Changing a nanobody against a TNT 1-94 polyprotein

The target comes from the retrovirus-related Pol polyprotein of transposon TNT 1-94, from Triticinae: MALRSKLDDIKKLDSSAITYFNKIKVLADTLTSIGRPLSDEEFASYVIKGLDAEYDNLAEAVHNAKPPLPPHELFSRLLFTEQRIEA

The starting nanobody, numbered sequentially along its chain, is: QVQLQESGGGLVQAGGSLRLSCAASGSTDSIAYLGWYRQAPGKEREQVAGIFGGGLILYADSVKGRFTISRDNDTVYLQMNSLKPEDTAVYYCAAYTRNPSRGKRLRIYWGQGTQVTVSS

A model of the two together, with the target as the first chain:
Amino acid sequence: MALRSKLDDIKKLDSSAITYFNKIKVLADTLTSIGRPLSDEEFASYVIKGLDAEYDNLAEAVHNAKPPLPPHELFSRLLFTEQRIEA
Amino acid sequence: QVQLQESGGGLVQAGGSLRLSCAASGSTDSIAYLGWYRQAPGKEREQVAGIFGGGLILYADSVKGRFTISRDNDTVYLQMNSLKPEDTAVYYCAAYTRNPSRGKRLRIYWGQGTQVTVSS
Repeated sequence: MALRSKLDDIKKLDSSAITYFNKIKVLADTLTSIGRPLSDEEFASYVIKGLDAEYDNLAEAVHNAKPPLPPHELFSRLLFTEQRIEA
Repeated sequence: QVQLQESGGGLVQAGGSLRLSCAASGSTDSIAYLGWYRQAPGKEREQVAGIFGGGLILYADSVKGRFTISRDNDTVYLQMNSLKPEDTAVYYCAAYTRNPSRGKRLRIYWGQGTQVTVSS
């Protein structure tokens, strides 16, 4: 689907965690509105996929989480990880 | 700079309601996210509800349907209904701001915290 293709193309790069998360969440909410919601695992995978190697520890924690991290927890972890990296 | 002033915490019986307020002042035009975190004894601080600058709202799954966040200018409110003992925590207002001189670096501002205690 075109929305999932757009999700695959989103990379954080030099954007803020807030801007990056918001881009993905808007598309995820759009998918929900058309009856095709992402699971928490799928949503987290899109968020992690667009991150560079500085985020590998976060990516590992996300992959190992049981149950999968919900979006609000992932948001908090992404923000705090960005702050540690930018320090 | 952003200053955050919280109010509205207290003691309430299970099933009750409370309304928290957080007034932001200072350089509020730079706020990209304004919302609430909470920390229960022995637990890490967790996101509860927040509003992004563009109006997108994010809720913790544990509070969806019971809590409602709203914003009026530079004041954010958290209406907490159907409170459970598990909601007992110190609730902190948080504002994330852009730092234009540092590119994408965000600054986090925290309120002092307000205690919410839900008795059974």

All structures and binding effects here come from computation, not measurement.

Would you expect changing the binder's phenylalanine 52 to tryptophan to loosen its hold? Yes, the predicted hold loosens. This CDR2 change enlarges an aromatic side chain, but neither version has a reliable position on the target, so no contact explains the loss. The starting sequence remains the working design.

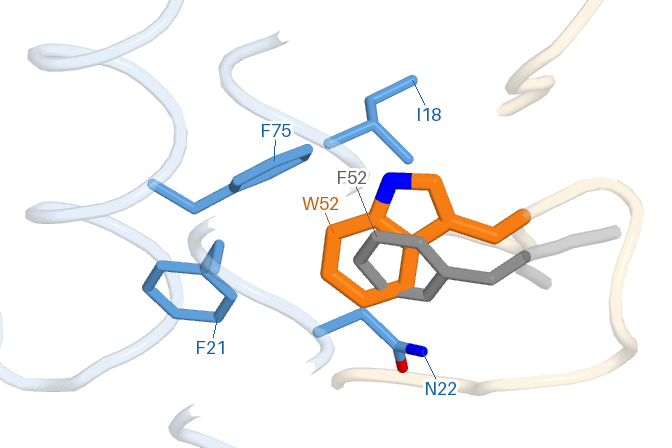
Phenylalanine 52 (gray) to tryptophan (orange), with the target's Ile18, Phe21, Asn22 and Phe75 (blue). Throughout, dashed lines are the polar contacts of just the one model drawn; the text goes by what most predictions agree on, which may be fewer bonds.

Consider leucine 58 to glycine, also in CDR2. Does it raise, lower or preserve binding? It lowers predicted binding. Glycine removes a hydrophobic side chain and frees the backbone, though with both poses uncertain, either effect could be responsible.

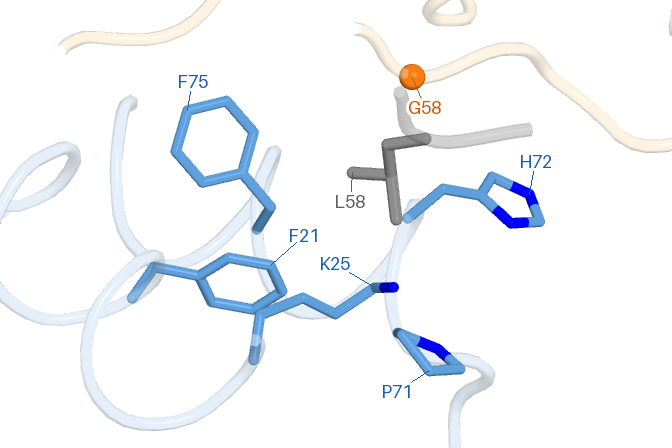
Leucine 58 to glycine, with target residues Phe21, Lys25, His72 and Phe75.

Is there any binding penalty from tyrosine 96 to arginine in CDR3? Yes, a penalty is predicted. An aromatic ring gives way to a flexible, positively charged chain, and the binder still finds no convincing placement.

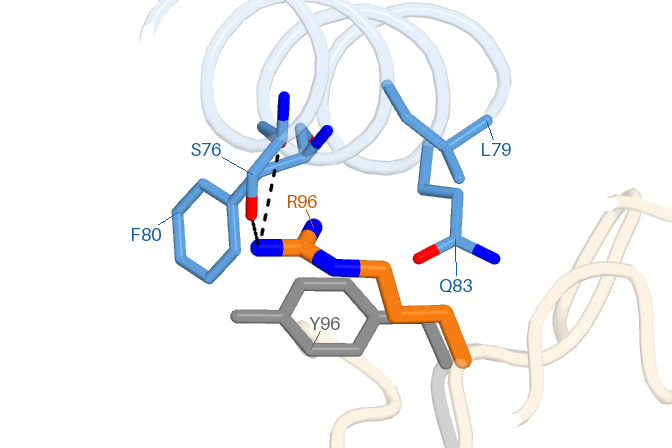
Tyrosine 96 to arginine, old binder superimposed on the new pose, with target residues Ser76, Leu79, Phe80 and Gln83.

Suppose you could order the variant with tyrosine 33 changed to valine. Should it bind better or worse than the working design? Worse; computed binding drops. Valine keeps this CDR1 position hydrophobic but has much less reach. Neither model offers dependable contacts.

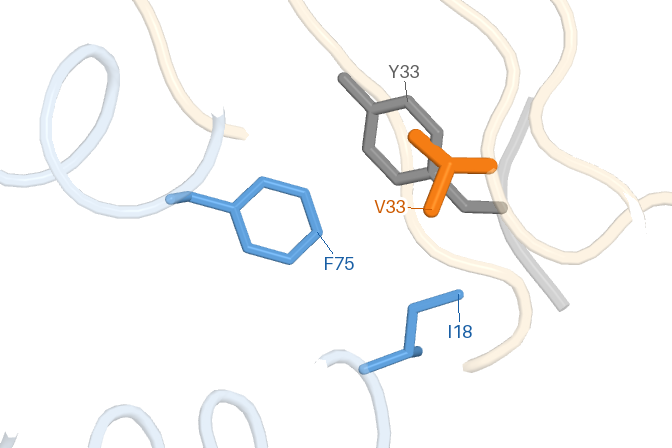
Tyrosine 33 to valine, with the target's Ile18 and Phe75.

How is binding affected by alanine 32 to tryptophan? Negatively, in the prediction. A large double ring replaces a methyl group in CDR1, yet the extra hydrophobic surface does not settle the binder on the target.

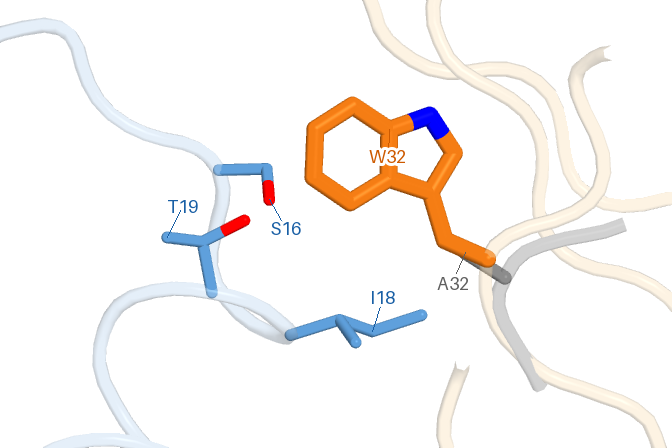
Alanine 32 to tryptophan, with the target's Ser16, Ile18 and Thr19.

Would you expect tyrosine 33 to lysine to weaken the binder's grip? Yes, the modelled grip weakens. Lysine supplies length and positive charge without a flat face for packing. The pose stays unresolved.

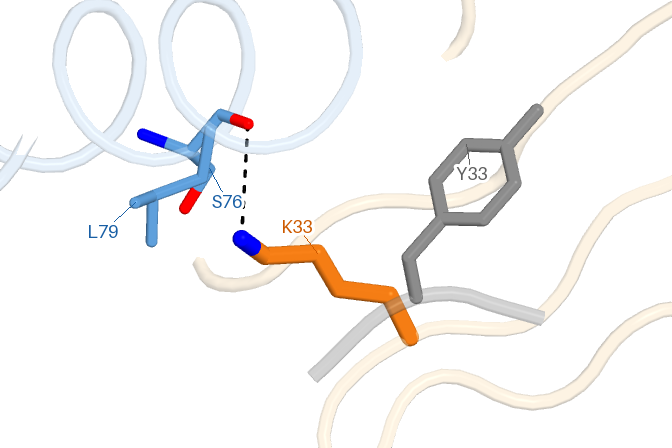
Tyrosine 33 to lysine, old binder superimposed on the new pose, with target residues Ser76 and Leu79.

Take arginine 105 to asparagine in CDR3. Does binding rise, fall or hold? Predicted binding holds about level. Losing this charge makes little difference while neither version docks convincingly, and the working design keeps Arg105.

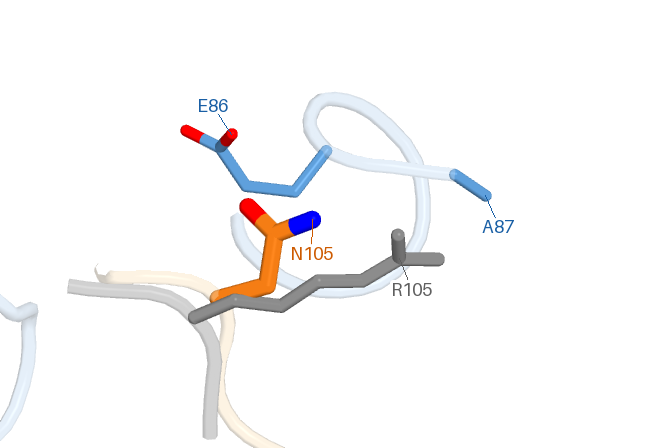
Arginine 105 to asparagine, with the target's Glu86 and Ala87.

Does tyrosine 33 to serine cost any binding? Yes, there is a computed cost. Serine retains a hydroxyl but loses the ring, which suggests that a hydroxyl alone is insufficient. There are no trustworthy contacts to confirm this.

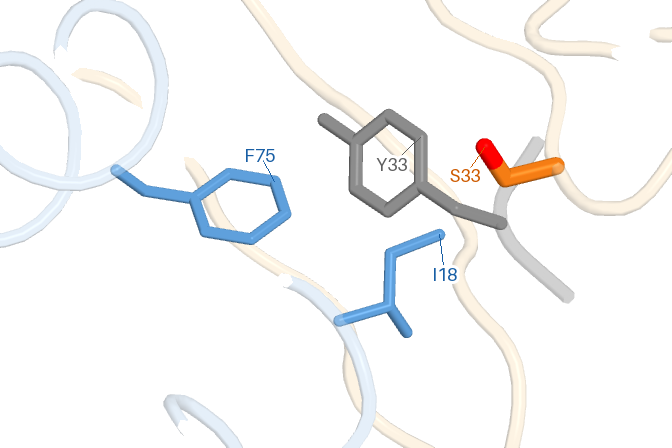
Tyrosine 33 to serine, with target residues Ile18 and Phe75.

If you ordered the leucine 58 to phenylalanine variant, should you expect better or worse binding? Worse, by prediction. The pose remains uncertain, but since both glycine and a bulkier hydrophobic residue lose ground, leucine's particular size and shape may matter.

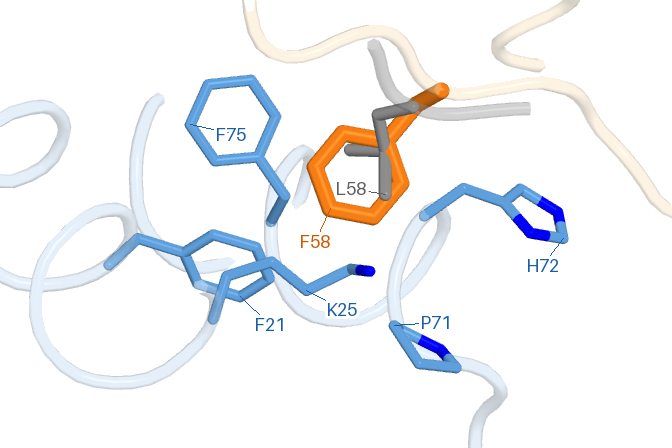
Leucine 58 to phenylalanine, with the target's Phe21, Lys25, His72 and Phe75.

What does leucine 58 to arginine do to binding? It reduces predicted binding. The change puts a long, charged side chain in place of a compact hydrophobic one, again without a clear binding mode to interpret.

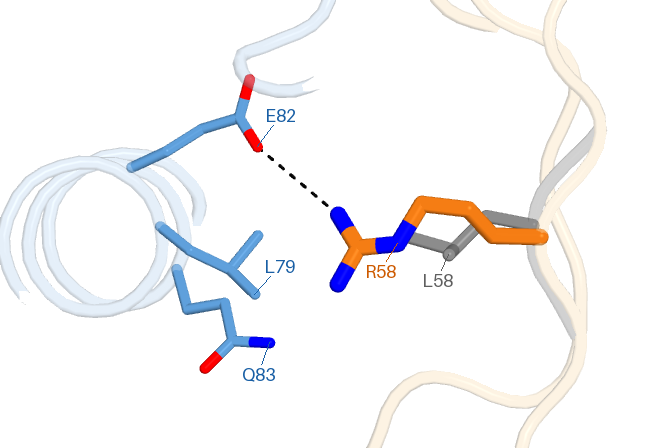
Leucine 58 to arginine, old binder superimposed on the new pose, with target residues Leu79, Glu82 and Gln83.

Would tyrosine 33 to aspartate loosen the hold? Yes, the computed hold is looser. Negative charge fails to improve this position, just as positive charge did, and the binder's placement is still in doubt.

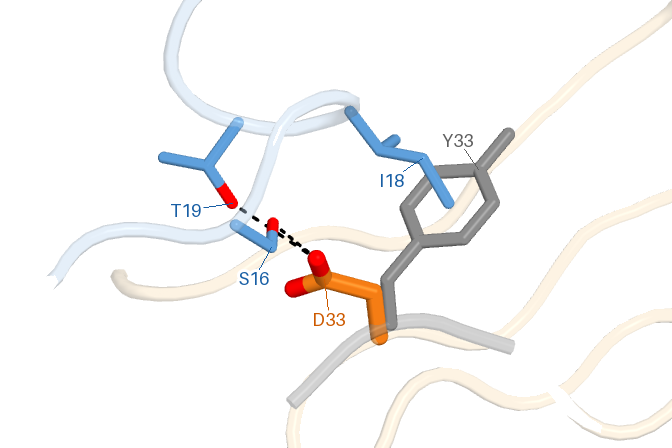
Tyrosine 33 to aspartate, old binder superimposed on the new pose, with target residues Ser16, Ile18 and Thr19.

Consider tyrosine 33 to methionine. Is binding raised, lowered or preserved? It is predicted to be lowered. Even a long hydrophobic chain does not substitute for tyrosine. No firm pose shows why, but every replacement tried lacks the aromatic ring, a plausible common cause.

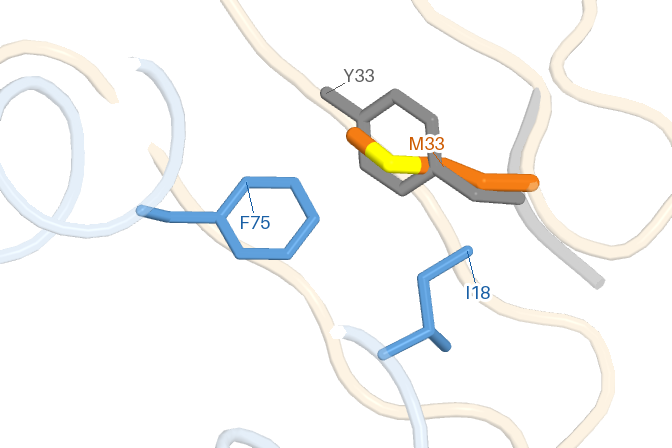
Tyrosine 33 to methionine, with the target's Ile18 and Phe75.

Is there a penalty for leucine 106 to threonine in CDR3? None; predicted binding improves. With leucine the binder had no reliable pose, and now it has one. Thr106 hydrogen-bonds to the target's Glu82 and makes backbone hydrogen bonds with Gln83 and Glu86. A small hydroxyl-bearing residue probably suits this polar, acidic stretch of helix better than leucine, whose side chain cannot hydrogen-bond. The change enters the working design.

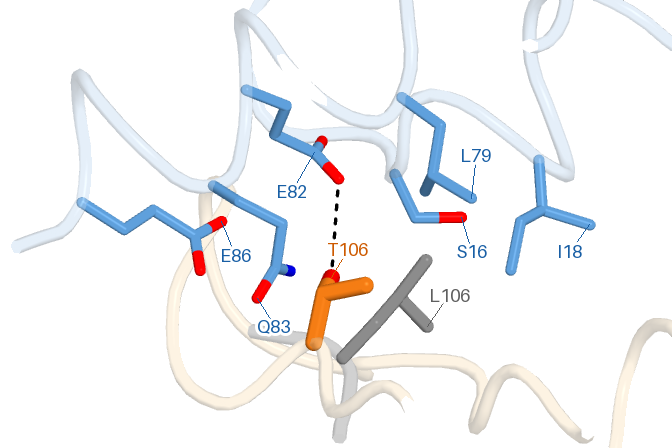
Leucine 106 to threonine, with target residues including Leu79, Glu82, Gln83 and Glu86.

Suppose you could order the working design with leucine 34 changed to threonine. Should it bind better or worse? Far better, according to the prediction. Neither residue at this CDR1 position touches the target consistently, so the effect appears indirect.

Elsewhere, the binder's Gln47 replaces its Tyr37 as hydrogen-bond partner to the target's Ser76. The binder's Asp61 also no longer sits close to the target's Asp40, easing a likely repulsion between negative charges. The smaller side chain may let the nanobody seat differently, though the contacts do not show how. Thr34 is carried forward with Thr106.

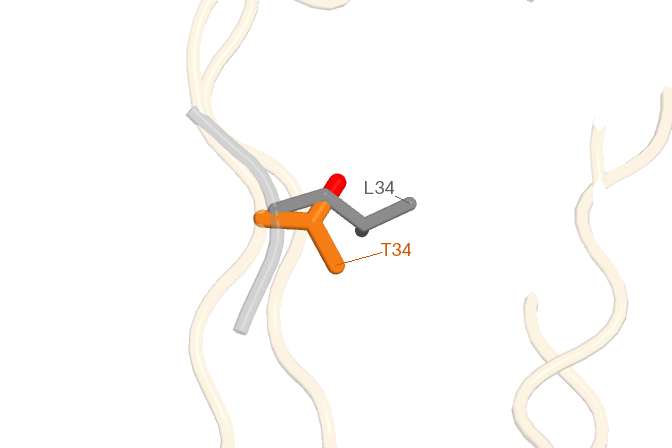
Leucine 34 to threonine, with no target residue near enough to draw.

How is binding affected by phenylalanine 52 to leucine? Very negatively, in the model. In the working design, Phe52 rests against the target's Ile18, Phe21, Asn22 and Phe75, a largely hydrophobic patch. With leucine, the binder loses its defined pose. Since the larger tryptophan also did worse, in the starting design, the patch seems to favor a ring of phenylalanine's dimensions. Phe52 stays.

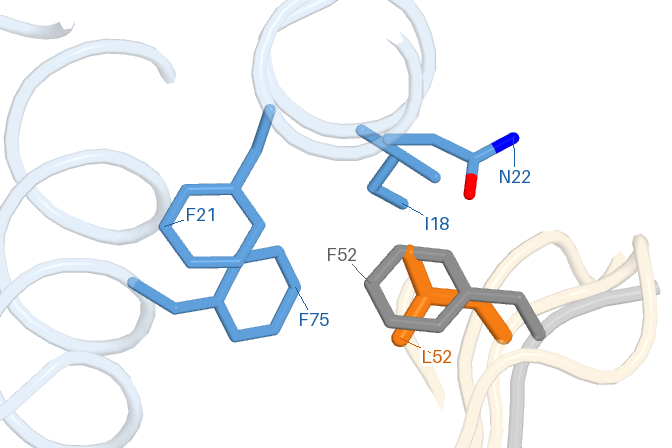
Phenylalanine 52 to leucine, with the target's Ile18, Phe21, Asn22 and Phe75.

Would you expect glycine 103 to proline in CDR3 to loosen the hold? No, the predicted hold tightens. Glycine made no lasting contact, and proline only grazes Asp14 and Ser16 in a target loop. However, the binder's neighboring Lys104 now lies against the target's Asp14 and Glu86, and its Asp61 meets the target's His72. Proline restricts the backbone, so it may steady CDR3 with the positive lysine facing acidic partners. Pro103 joins the working design.

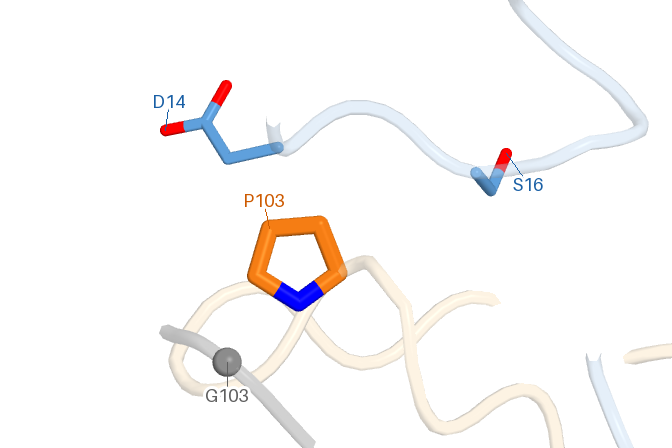
Glycine 103 to proline, old binder superimposed on the new pose, with target residues Asp14 and Ser16.

Consider leucine 58 to arginine again, now in this working design. Does it raise, lower or preserve binding? It lowers predicted binding sharply. Leu58 nestles among the target's Phe21, Lys25, His72 and Phe75, whereas the arginine variant has no dependable pose. A positive charge is probably unwelcome among these rings and beside Lys25. The earlier losses with glycine and phenylalanine also fit a site that prefers a medium-sized aliphatic residue. Leu58 stays.

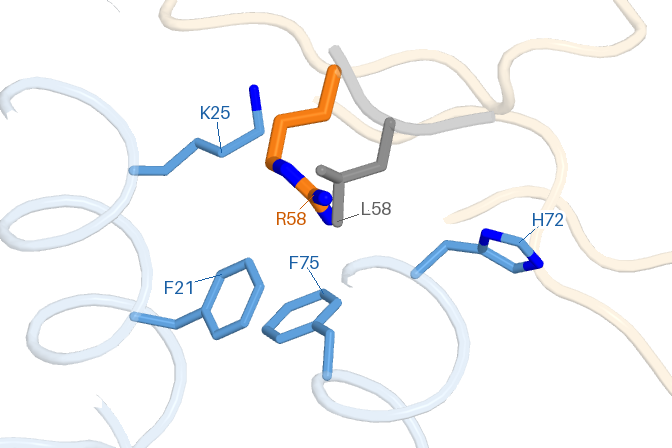
Leucine 58 to arginine, with the target's Phe21, Lys25, His72 and Phe75.

The best design overall combines Thr34, Pro103 and Thr106. It has a confidently modelled interface and is predicted to bind far better than the start: QVQLQESGGGLVQAGGSLRLSCAASGSTDSIAYTGWYRQAPGKEREQVAGIFGGGLILYADSVKGRFTISRDNDTVYLQMNSLKPEDTAVYYCAAYTRNPSRPKRTRIYWGQGTQVTVSS

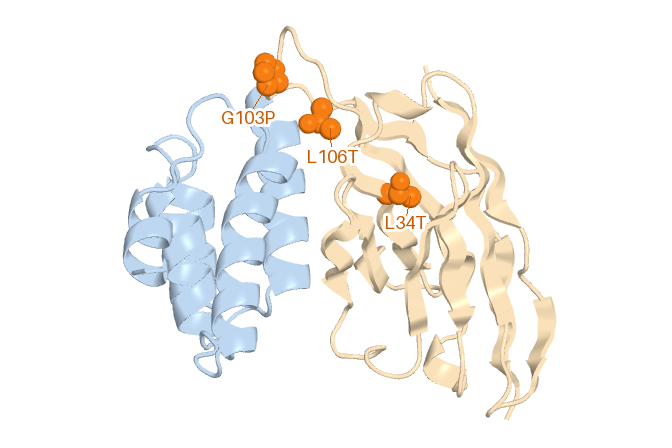
The whole final complex, with the target pale blue, the binder pale orange and the changed side chains as orange spheres.

The predictions favor a binder that covers the target's hydrophobic helical surface at Ile18, Phe21, Phe75 and Leu79. On the binder, that means phenylalanine at 52, leucine at 58 and tyrosine at 33 and 96. Tyr33 lies against the target's Ile18 and Phe75, and Tyr96 against Ile18 and Leu79. The binder's small Ala32 also meets Ile18, while its Leu56 covers the target's Asn22 and Lys25.

Around that core, the models favor complementary polar groups. The binder's Gln47 hydrogen-bonds to the target's Ser76, and its Lys104 forms a salt bridge with Glu86. Binder residues 59 to 61 engage the target's His72 through packing and a backbone hydrogen bond, and the binder's Ile108 rests on Gln83. Threonine at 34 and proline at 103 appear to help mainly by positioning other residues. Threonine is also preferred to leucine at 106, although its initial hydrogen bonds are not among the final interface's contacts.

The predictions argue against charge at binder positions 33, 58 and 96, against tryptophan at 32, and against resizing Phe52 or Leu58. The evidence is firmest for Phe52 and Leu58, because positions 32, 33 and 96 were varied only while the pose was uncertain.